The target is an M67 family peptidase from Paenibacillus, or possibly one domain of it. Its site is a largely hydrophobic patch of helices and adjoining loops, engaged by a 79-residue minibinder. Structures and effects on binding all come from prediction, so they are informed estimates rather than measurements.

Target sequence: MHLQSKQQCVITPETRRLLVTHLYRVFPEEGCGALLGSRTEDGWIIDHFQPIRNTASNPQHKFTLDPTGWITSSFNPRLLGIFHTHPTSSPEPSAEDLLQLQLFGEMVPLYLIASRTTIDGEPDAQIGAYTVHRQPNGLFTLEPLTLA

Starting binder: QEHMLFDEFTKRNQKDILIMGKLAMKIHAKVVFGLEDSEEGRELRRAFNKELRKFRKRVKDKKVLRVVKATLRRLSPSL

Co-folded model of the target and the binder:
């Protein structure tokens, strides 16, 4: 019991629906935004998604959070994480994602990526969830997290 | 509640928050890539300090100042 250190992340059904909607709404571009919610004894509850415009010059392959949206979210005390989508690849962080993480890893404990999939014949998402960790050398890394 | 006060605060101070926040993000990028002591890095820090001084002269609420400064330091820990 005392040795169970694995934390849980819960996405409310309403929020999950917003993530899936955004993924398909902006396809074939990468979508992105802020994840909001609360910390709990057992981990986190993500109960809101704030879309942020992707201002990358090549938005089908890269995301850049619109500075207005990101700075506004940074002042929100409920900020928990960053979300973005991979329109054509698995929901695993790319080298580019890890490089970008170095810019904002101090701000958030959670990092979520969604890719398109089909469940029971309906458009849906496969979501990769990760915790943000600062290594002794100062670099930020992502560790896989199981969504509850 | 802090969330609701945060929303009103952000709207009231949006222009200043965006200016300082964008400078903070640029400064942090310089730090991450080892360019904080470059000419551009020093210019960004000077510009940021100028905008922060202007904001501190205008804003009377010390709680607001504390929140703004704390968030800017999260955007750029070197500040």
């Amino acid at each position: 019991m005392h040795l169970q250190s694995k934390q849980q992340c819960v996405i409310t059904p309403e929020t999950r629906r917003l993530l899936v909607t955004h993924l398909y709404r902006v396809f074939p571009e990468e979508g992105c935004g802020a994840l909001l919610g609360s910390r709990t004894e057992d981990g986190w509850i993500i109960d809101h998604f704030q879309p942020i415009r992707n201002t990358a010059s090549n938005p089908q392959h890269k995301f850049t959070l619109d500075p207005t949206g990101w700075i506004t979210s940074s002042f929100n005390p409920r900020l928990l994480g960053i979300f973005h989508t991979h329109p054509t690849s698995s929901p695993e962080p790319s080298a580019e994602d890890l490089l970008q993480l170095q810019l904002f890893g101090e701000m958030v404990p959670l990092y979520l990526i969604a890719s398109r999939t089909t469940i029971d014949g309906e458009p849906d998402a496969q979501i990769g969830a990760y915790t943000v960790h600062r290594q002794p050398n100062g670099l930020f890394t992502l560790e896989p997290l199981t969504l509850a | 509640q802090e969330h609701m006060l945060f929303d009103e605060f952000t709207k009231r101070n949006q222009k200043d928050i965006l200016i300082m926040g964008k400078l903070a993000m640029k400064i942090h990028a310089k730090v991450v890539f080892g360019l904080e002591d470059s000419e551009e890095g020093r210019e960004l820090r000077r510009a940021f300090n100028k905008e922060l001084r202007k904001f501190r002269k205008r804003v009377k609420d010390k709680k607001v100042l504390r929140v703004v400064k704390a968030t800017l330091r999260r955007l750029s820990p070197s500040l």

The binder's opening loop lies by target residues Phe75 to Arg78. Its first helix runs past target Phe75, Ile71, Thr68 and Pro67 to Gln102 and Leu103, and its third helix meets target Ser74, Phe75 and Met107. Each design is compared with the parent, the best design up to that point.

The first design has threonine in place of His3, phenylalanine in place of Ile17, isoleucine in place of His28 and alanine in place of Val68. In the parent, His3 touches target Arg78, Ile17 and Val68 meet target Phe75, and His28 hydrogen-bonds to the backbone of target Leu103. Carrying these mutations, the binder is predicted to attach far less firmly. No reliable pose emerges. Isoleucine cannot make that side-chain hydrogen bond and the fit around Phe75 may suffer, but the effects cannot be separated.

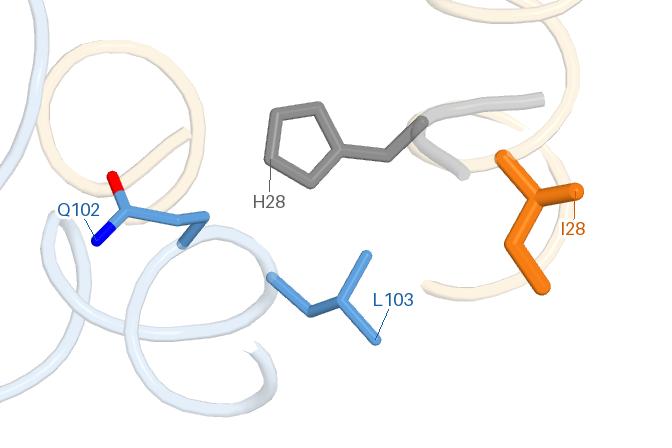
Isoleucine in place of His28, overlaid on the parent's pose near target Gln102 and Leu103, with the old side chain gray, the new one orange and target residues blue. Dashes in these pictures mark polar contacts in a single prediction; the text counts only contacts that most of the models share.

The next design has histidine in place of Phe33, a first-helix residue that grazes target Leu99. In terms of binding, this presumably leaves the binder on par with the parent. His33 makes no lasting contact, suggesting that the phenylalanine contributes little. The mutation is not kept.

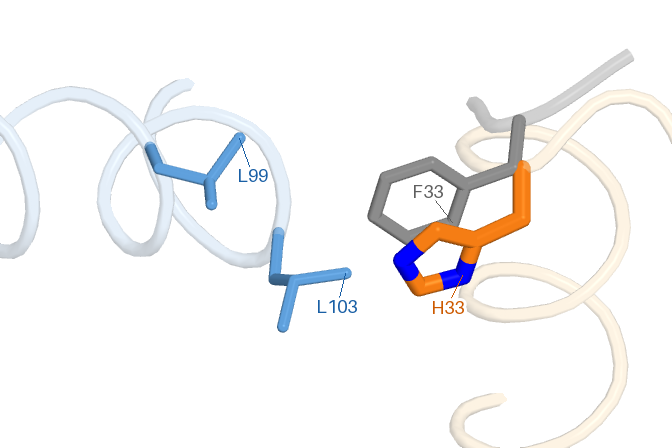
Histidine in place of Phe33, with target Leu99 and Leu103.

Another design combines tyrosine in place of Phe9, leucine in place of Met20, alanine in place of Gly41 and isoleucine in place of Val67. Phe9 rests against target Phe75, Val67 brushes it, and the other two have no stable target contact. For this variant, the interface is predicted to bind better, and it becomes the parent. None of the new side chains holds a steady contact, although binder Leu72 now meets target Phe75. Alanine may stabilize the second helix, but no single mutation can be credited.

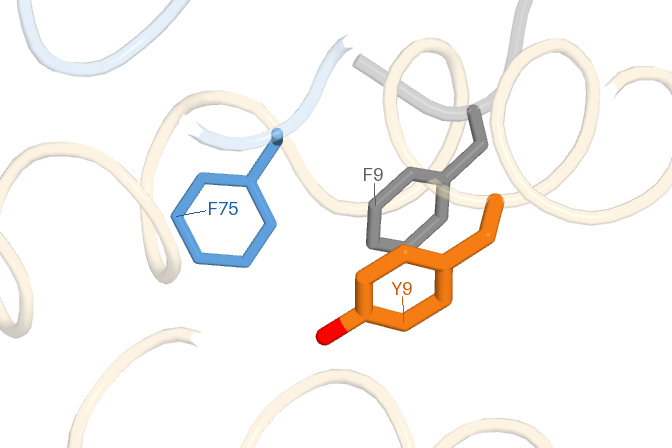
Tyrosine in place of Phe9, with target Phe75.

Next comes asparagine in place of Thr71, which contacts target Ser74 and Phe75 from the third helix. With asparagine there, the binder is expected to match the parent, which is retained. Asn71 still touches target Phe75, while binder Arg74 moves its hydrogen bond from the backbone of target Met107 to that of Ser74. One small polar residue apparently serves about as well as another.

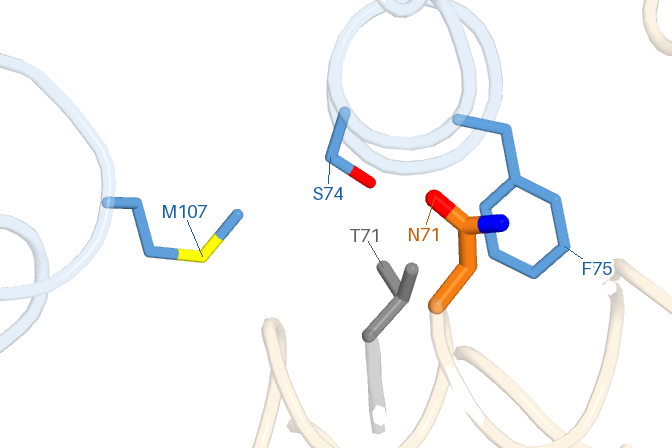
Asparagine in place of Thr71, with target Ser74, Phe75 and Met107.

The fifth design has methionine in place of Phe6, phenylalanine in place of Leu18, arginine in place of Lys22 and alanine in place of His28. On the target, Phe6 touches Phe75 and Pro77, Leu18 touches Thr68 and Ile71, Lys22 touches Pro67 and Ile71, and His28 bonds to the Leu103 backbone. Predicted affinity is severely compromised, and the binder cannot be placed with confidence. Crowding near target Ile71 and loss of the histidine's hydrogen bond are both plausible causes.

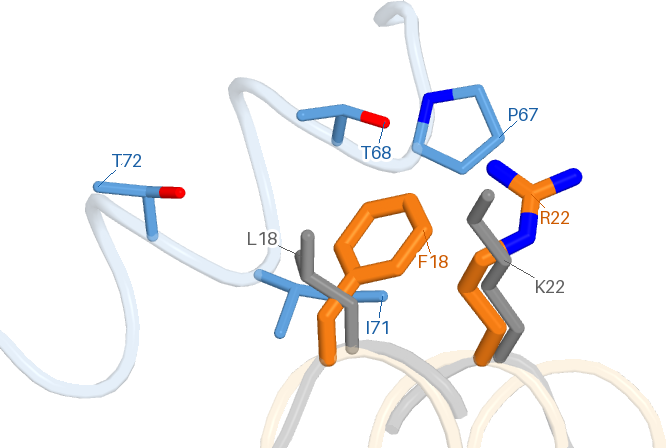
Phenylalanine in place of Leu18 and arginine in place of Lys22, overlaid on the parent's pose by target Pro67, Thr68, Ile71 and Thr72.

The following design has phenylalanine in place of Gly21, which lies in the first helix and just reaches target Ile71. Carrying it, the binder is expected to attach far less firmly. The ring contacts target Ile71 and Phe75, but binder Phe6, Lys22 and Leu72 lose their respective contacts with target Pro77, Ile71 and Phe75. Glycine probably allows a close approach that a side chain obstructs.

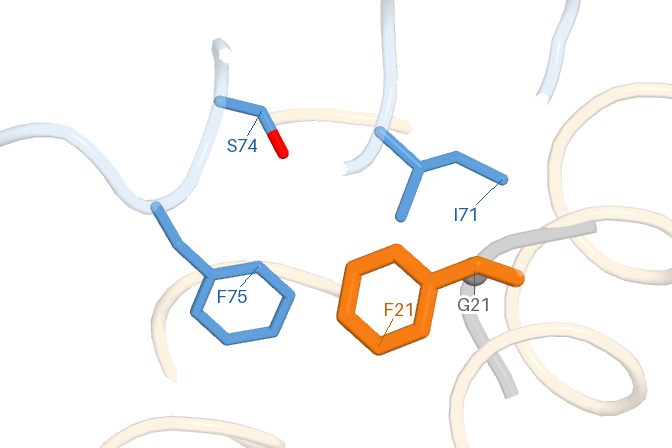
Phenylalanine in place of Gly21, with target Ile71, Ser74 and Phe75.

Serine in place of Gly21, beside target Ile71, is then paired with leucine in place of Val32, which sits against target Gln102 and Leu103. In terms of binding, the pair presumably makes the binder far inferior to the parent. The pose is left unresolved. Even serine may be too large at position 21, although the leucine could also be responsible.

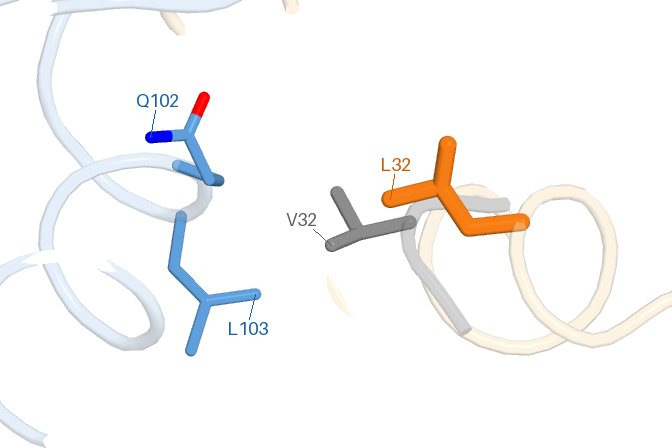
Leucine in place of Val32, overlaid on the parent's pose by target Gln102 and Leu103.

The eighth design has asparagine in place of Leu18, which covers target Thr68 and Ile71, and again phenylalanine in place of Gly21, next to that same isoleucine. For this variant, the modelled interface binds much worse. Asn18 only skims the leucine's partners, while Phe21 meets target Ile71 and Phe75 and binder Lys22 again loses Ile71. The phenylalanine alone causes a large predicted loss, so the asparagine's share is unclear.

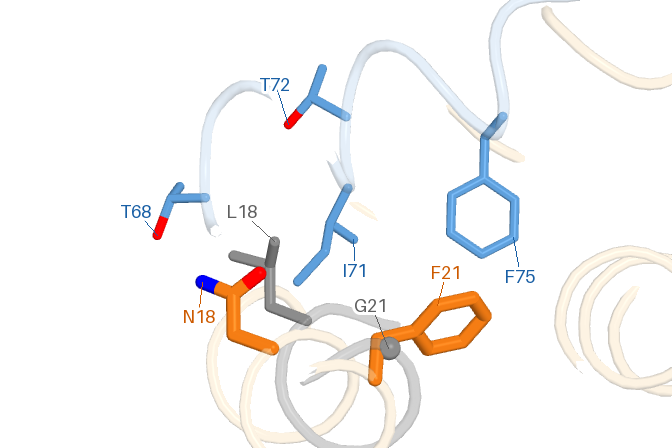
Asparagine in place of Leu18 and phenylalanine in place of Gly21, with target Thr68, Ile71, Thr72 and Phe75.

Next are asparagine in place of His3, which touches target Pro77 and Arg78, and methionine in place of Leu72, which touches target Phe75. With both present, the binder is predicted to match the parent, and neither is kept. Asn3 retains only a faint contact with target Pro77, and Met72 preserves the contact with Phe75. The histidine seems dispensable, and methionine is a reasonable hydrophobic substitute for leucine.

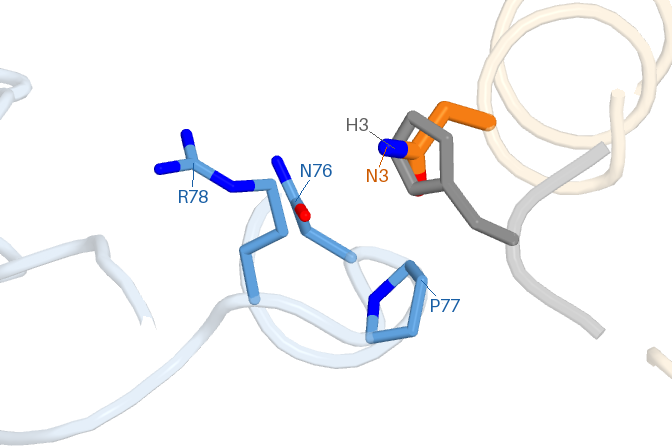
Asparagine in place of His3, with target Asn76, Pro77 and Arg78.

The tenth design has arginine in place of His28, which bonds to the target Leu103 backbone, and isoleucine in place of Val68, which meets target Phe75. Predicted affinity is essentially unaltered, and the parent stays. Arg28 still lies against target Leu103 but bonds to the backbone of Gln102, while Ile68 keeps the Phe75 contact. Each replacement seems to preserve its predecessor's role, as hydrogen-bond donor or branched hydrophobic residue.

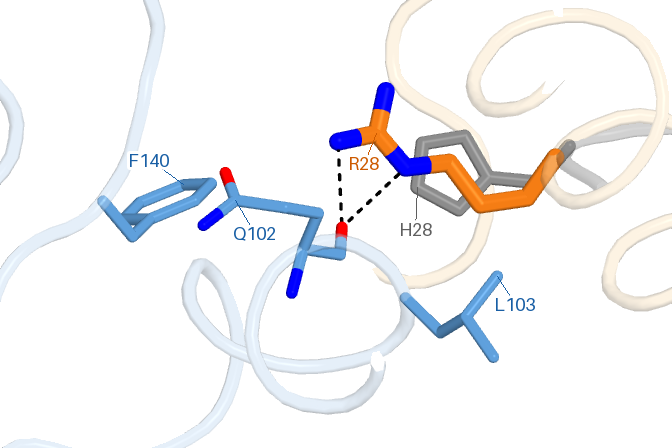
Arginine in place of His28, with target Gln102, Leu103 and Phe140.

Serine in place of Leu18, the residue covering target Thr68 and Ile71, is then tested alone. Carrying serine, the binder is predicted to attach less firmly. Ser18 hardly reaches either residue. A short polar side chain probably leaves exposed the nonpolar surface that leucine buries.

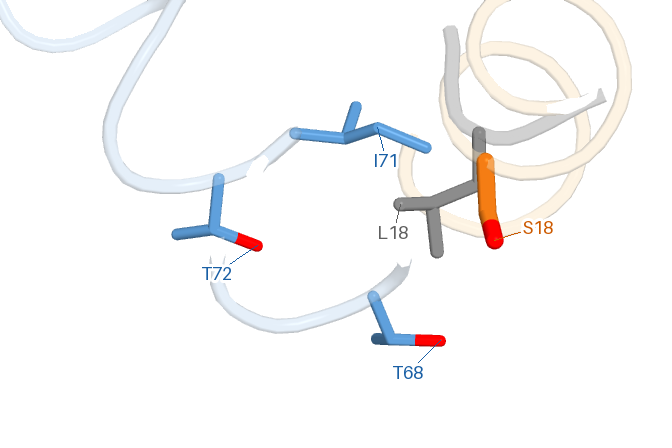
Serine in place of Leu18, with target Thr68, Ile71 and Thr72.

Another design joins histidine in place of Phe33, which in this parent contacts target Leu99, with tyrosine in place of Thr71, which contacts target Ser74 and Phe75. In terms of binding, these mutations presumably make the binder superior to the parent, and both are carried forward. His33 has no stable contact. Tyr71 lies against target Ile71, Ser74 and Phe75 and hydrogen-bonds to Ser74 and the Ile71 backbone, while binder Lys22 gains a bond to target Thr68. Since the histidine was neutral in an earlier parent, tyrosine is the likelier cause, its ring burying surface and its hydroxyl reaching polar partners.

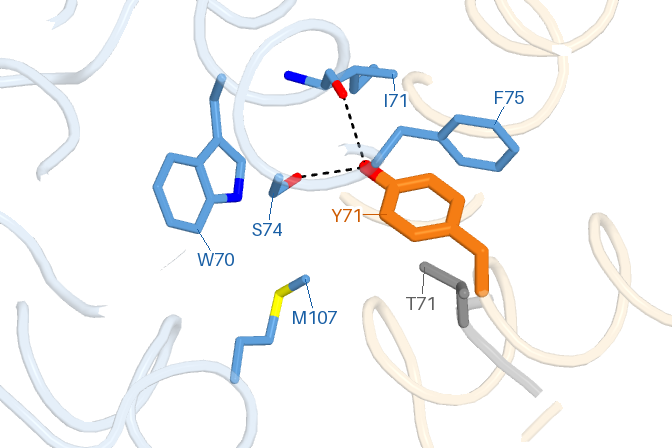
Tyrosine in place of Thr71, with target Trp70, Ile71, Ser74, Phe75 and Met107.

The next design has glutamate in place of Arg12, a first-helix residue with no persistent target contact. For this variant, the interface is computed to bind better, making it the new parent. Glu12 also stays clear of the target. Binder Phe6 shifts from target Asn76 and Pro77 to Thr72, and His3 gains Pro77, but the contacts do not explain the result. An indirect effect of the charge reversal is possible.

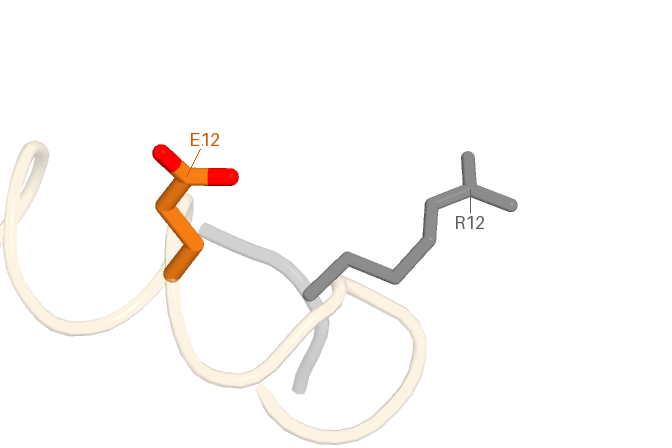
Glutamate in place of Arg12, with the old binder overlaid on the new pose and no target residue near enough to draw.

Glycine in place of Lys22 is then combined with alanine in place of Leu75. The lysine touches target Pro67 and Thr68 and hydrogen-bonds to the latter, while the leucine meets target Met107. With these mutations, the binder is predicted to underperform the parent by a wide margin. Gly22 only brushes target Ile71, Ala75 still touches Met107, and binder Tyr71 loses its bond to the target Ile71 backbone. Lost side-chain bulk and a more flexible first helix may both contribute.

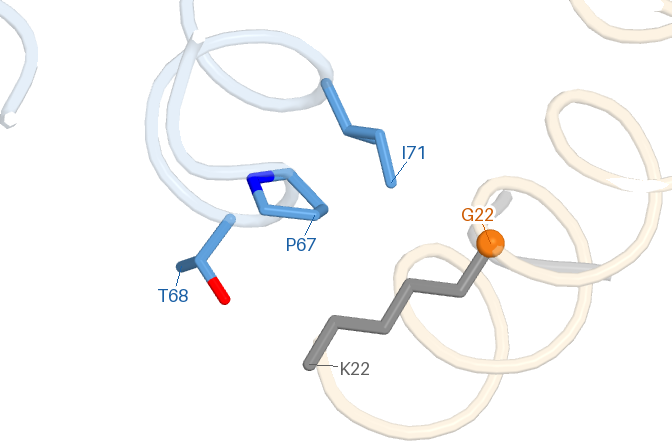
Glycine in place of Lys22, with target Pro67, Thr68 and Ile71.

The fifteenth design has glycine in place of Leu5, leucine in place of Phe6, phenylalanine in place of Leu75 and glutamine in place of Pro77. The original residues touch target Asn76, Thr72, Met107 and, faintly, Glu106, respectively. Predicted affinity is severely compromised, and no dependable binding arrangement is found. Both ends of the binder change together, so the cause cannot be located.

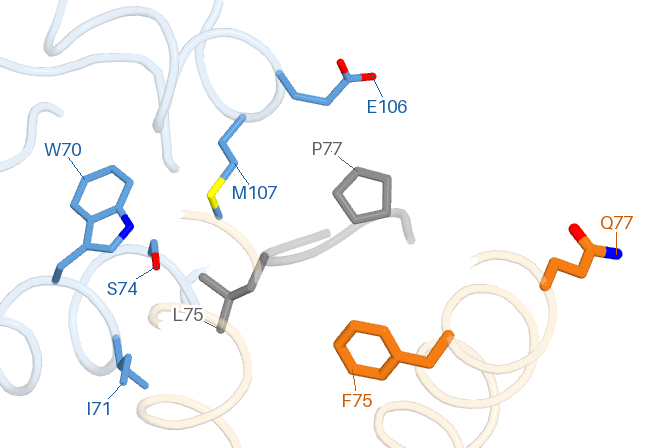
Phenylalanine in place of Leu75 and glutamine in place of Pro77, overlaid on the parent's pose by target Trp70, Ile71, Ser74, Glu106 and Met107.

Next is isoleucine in place of Tyr71, which contacts target Ile71, Ser74 and Phe75 and bonds to the first two. Carrying isoleucine, the binder is expected to attach less firmly. The new side chain keeps target Ser74 and Phe75 but makes no hydrogen bonds, and binder Lys22 loses its bond to target Thr68. Hydrophobicity alone appears unable to replace tyrosine's reach and hydroxyl.

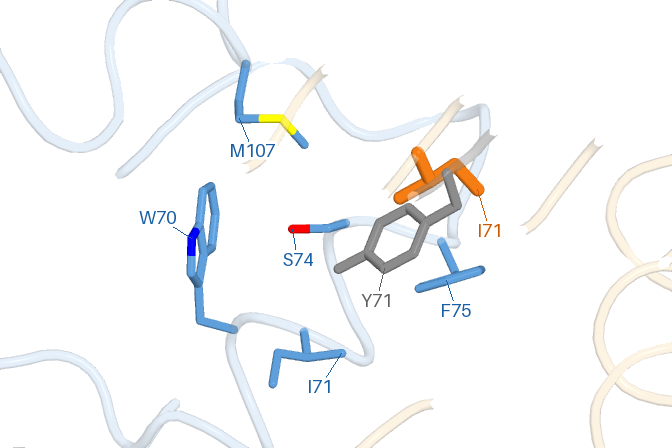
Isoleucine in place of Tyr71, with target Trp70, Ile71, Ser74, Phe75 and Met107.

A further design has valine in place of Leu18, which covers target Thr68 and Ile71, and tryptophan in place of Val32, which meets target Gln102 and Leu103. In terms of binding, the pair presumably makes the binder inferior to the parent. Val18 loses target Ile71, whereas Trp32 keeps the valine's partners and adds target Leu139. The shorter residue at 18 may be the cause, as with serine, but the tryptophan's effect is not isolated.

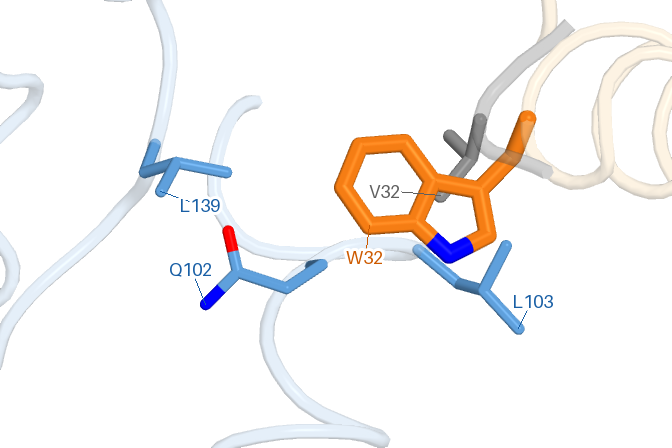
Tryptophan in place of Val32, with target Gln102, Leu103 and Leu139.

The best design overall is the one that introduced Glu12. It also carries Tyr9, Leu20, His33, Ala41, Ile67 and Tyr71, has a confidently modelled interface, and is predicted to bind far better than the starting binder.

Final binder: QEHMLFDEYTKENQKDILILGKLAMKIHAKVVHGLEDSEEARELRRAFNKELRKFRKRVKDKKVLRIVKAYLRRLSPSL

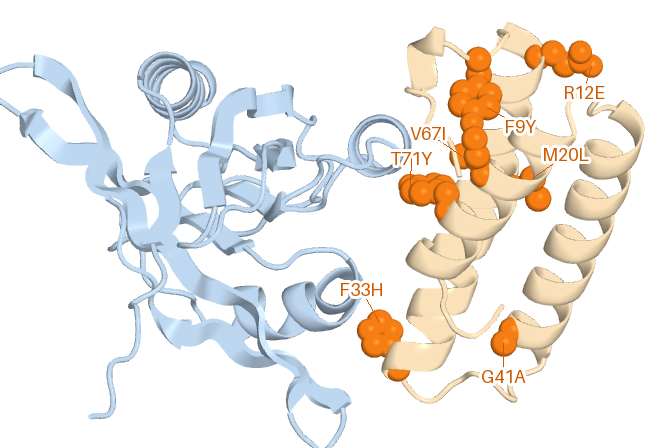
The final complex, with the target pale blue, the binder pale orange and the side chains that differ from the start as orange spheres.

The predictions favor a close hydrophobic fit around target Ile71 and Phe75, edged with hydrogen bonds. In the final design, binder Tyr9, Ile17, Ile67 and Val68 surround target Phe75, and Leu18 and Met25 cover target Ile71. The best-supported binder preferences are leucine at 18, glycine at 21 and tyrosine at 71, where ring and hydroxyl both find partners. Less direct evidence favors lysine at 22 for target Thr68, a donor such as histidine or arginine at 28 for the target backbone at Gln102 or Leu103, valine at 32, and leucine at 75 against target Met107. Glutamate is preferred to arginine at binder position 12 despite making no contact, while positions 3 and 33 appear tolerant.

The predictions argue against bulk at binder position 21 and a short side chain at 18. They also suggest caution in changing several contacting residues at once, and in counting on a larger side chain's extra contacts when it may displace its neighbors.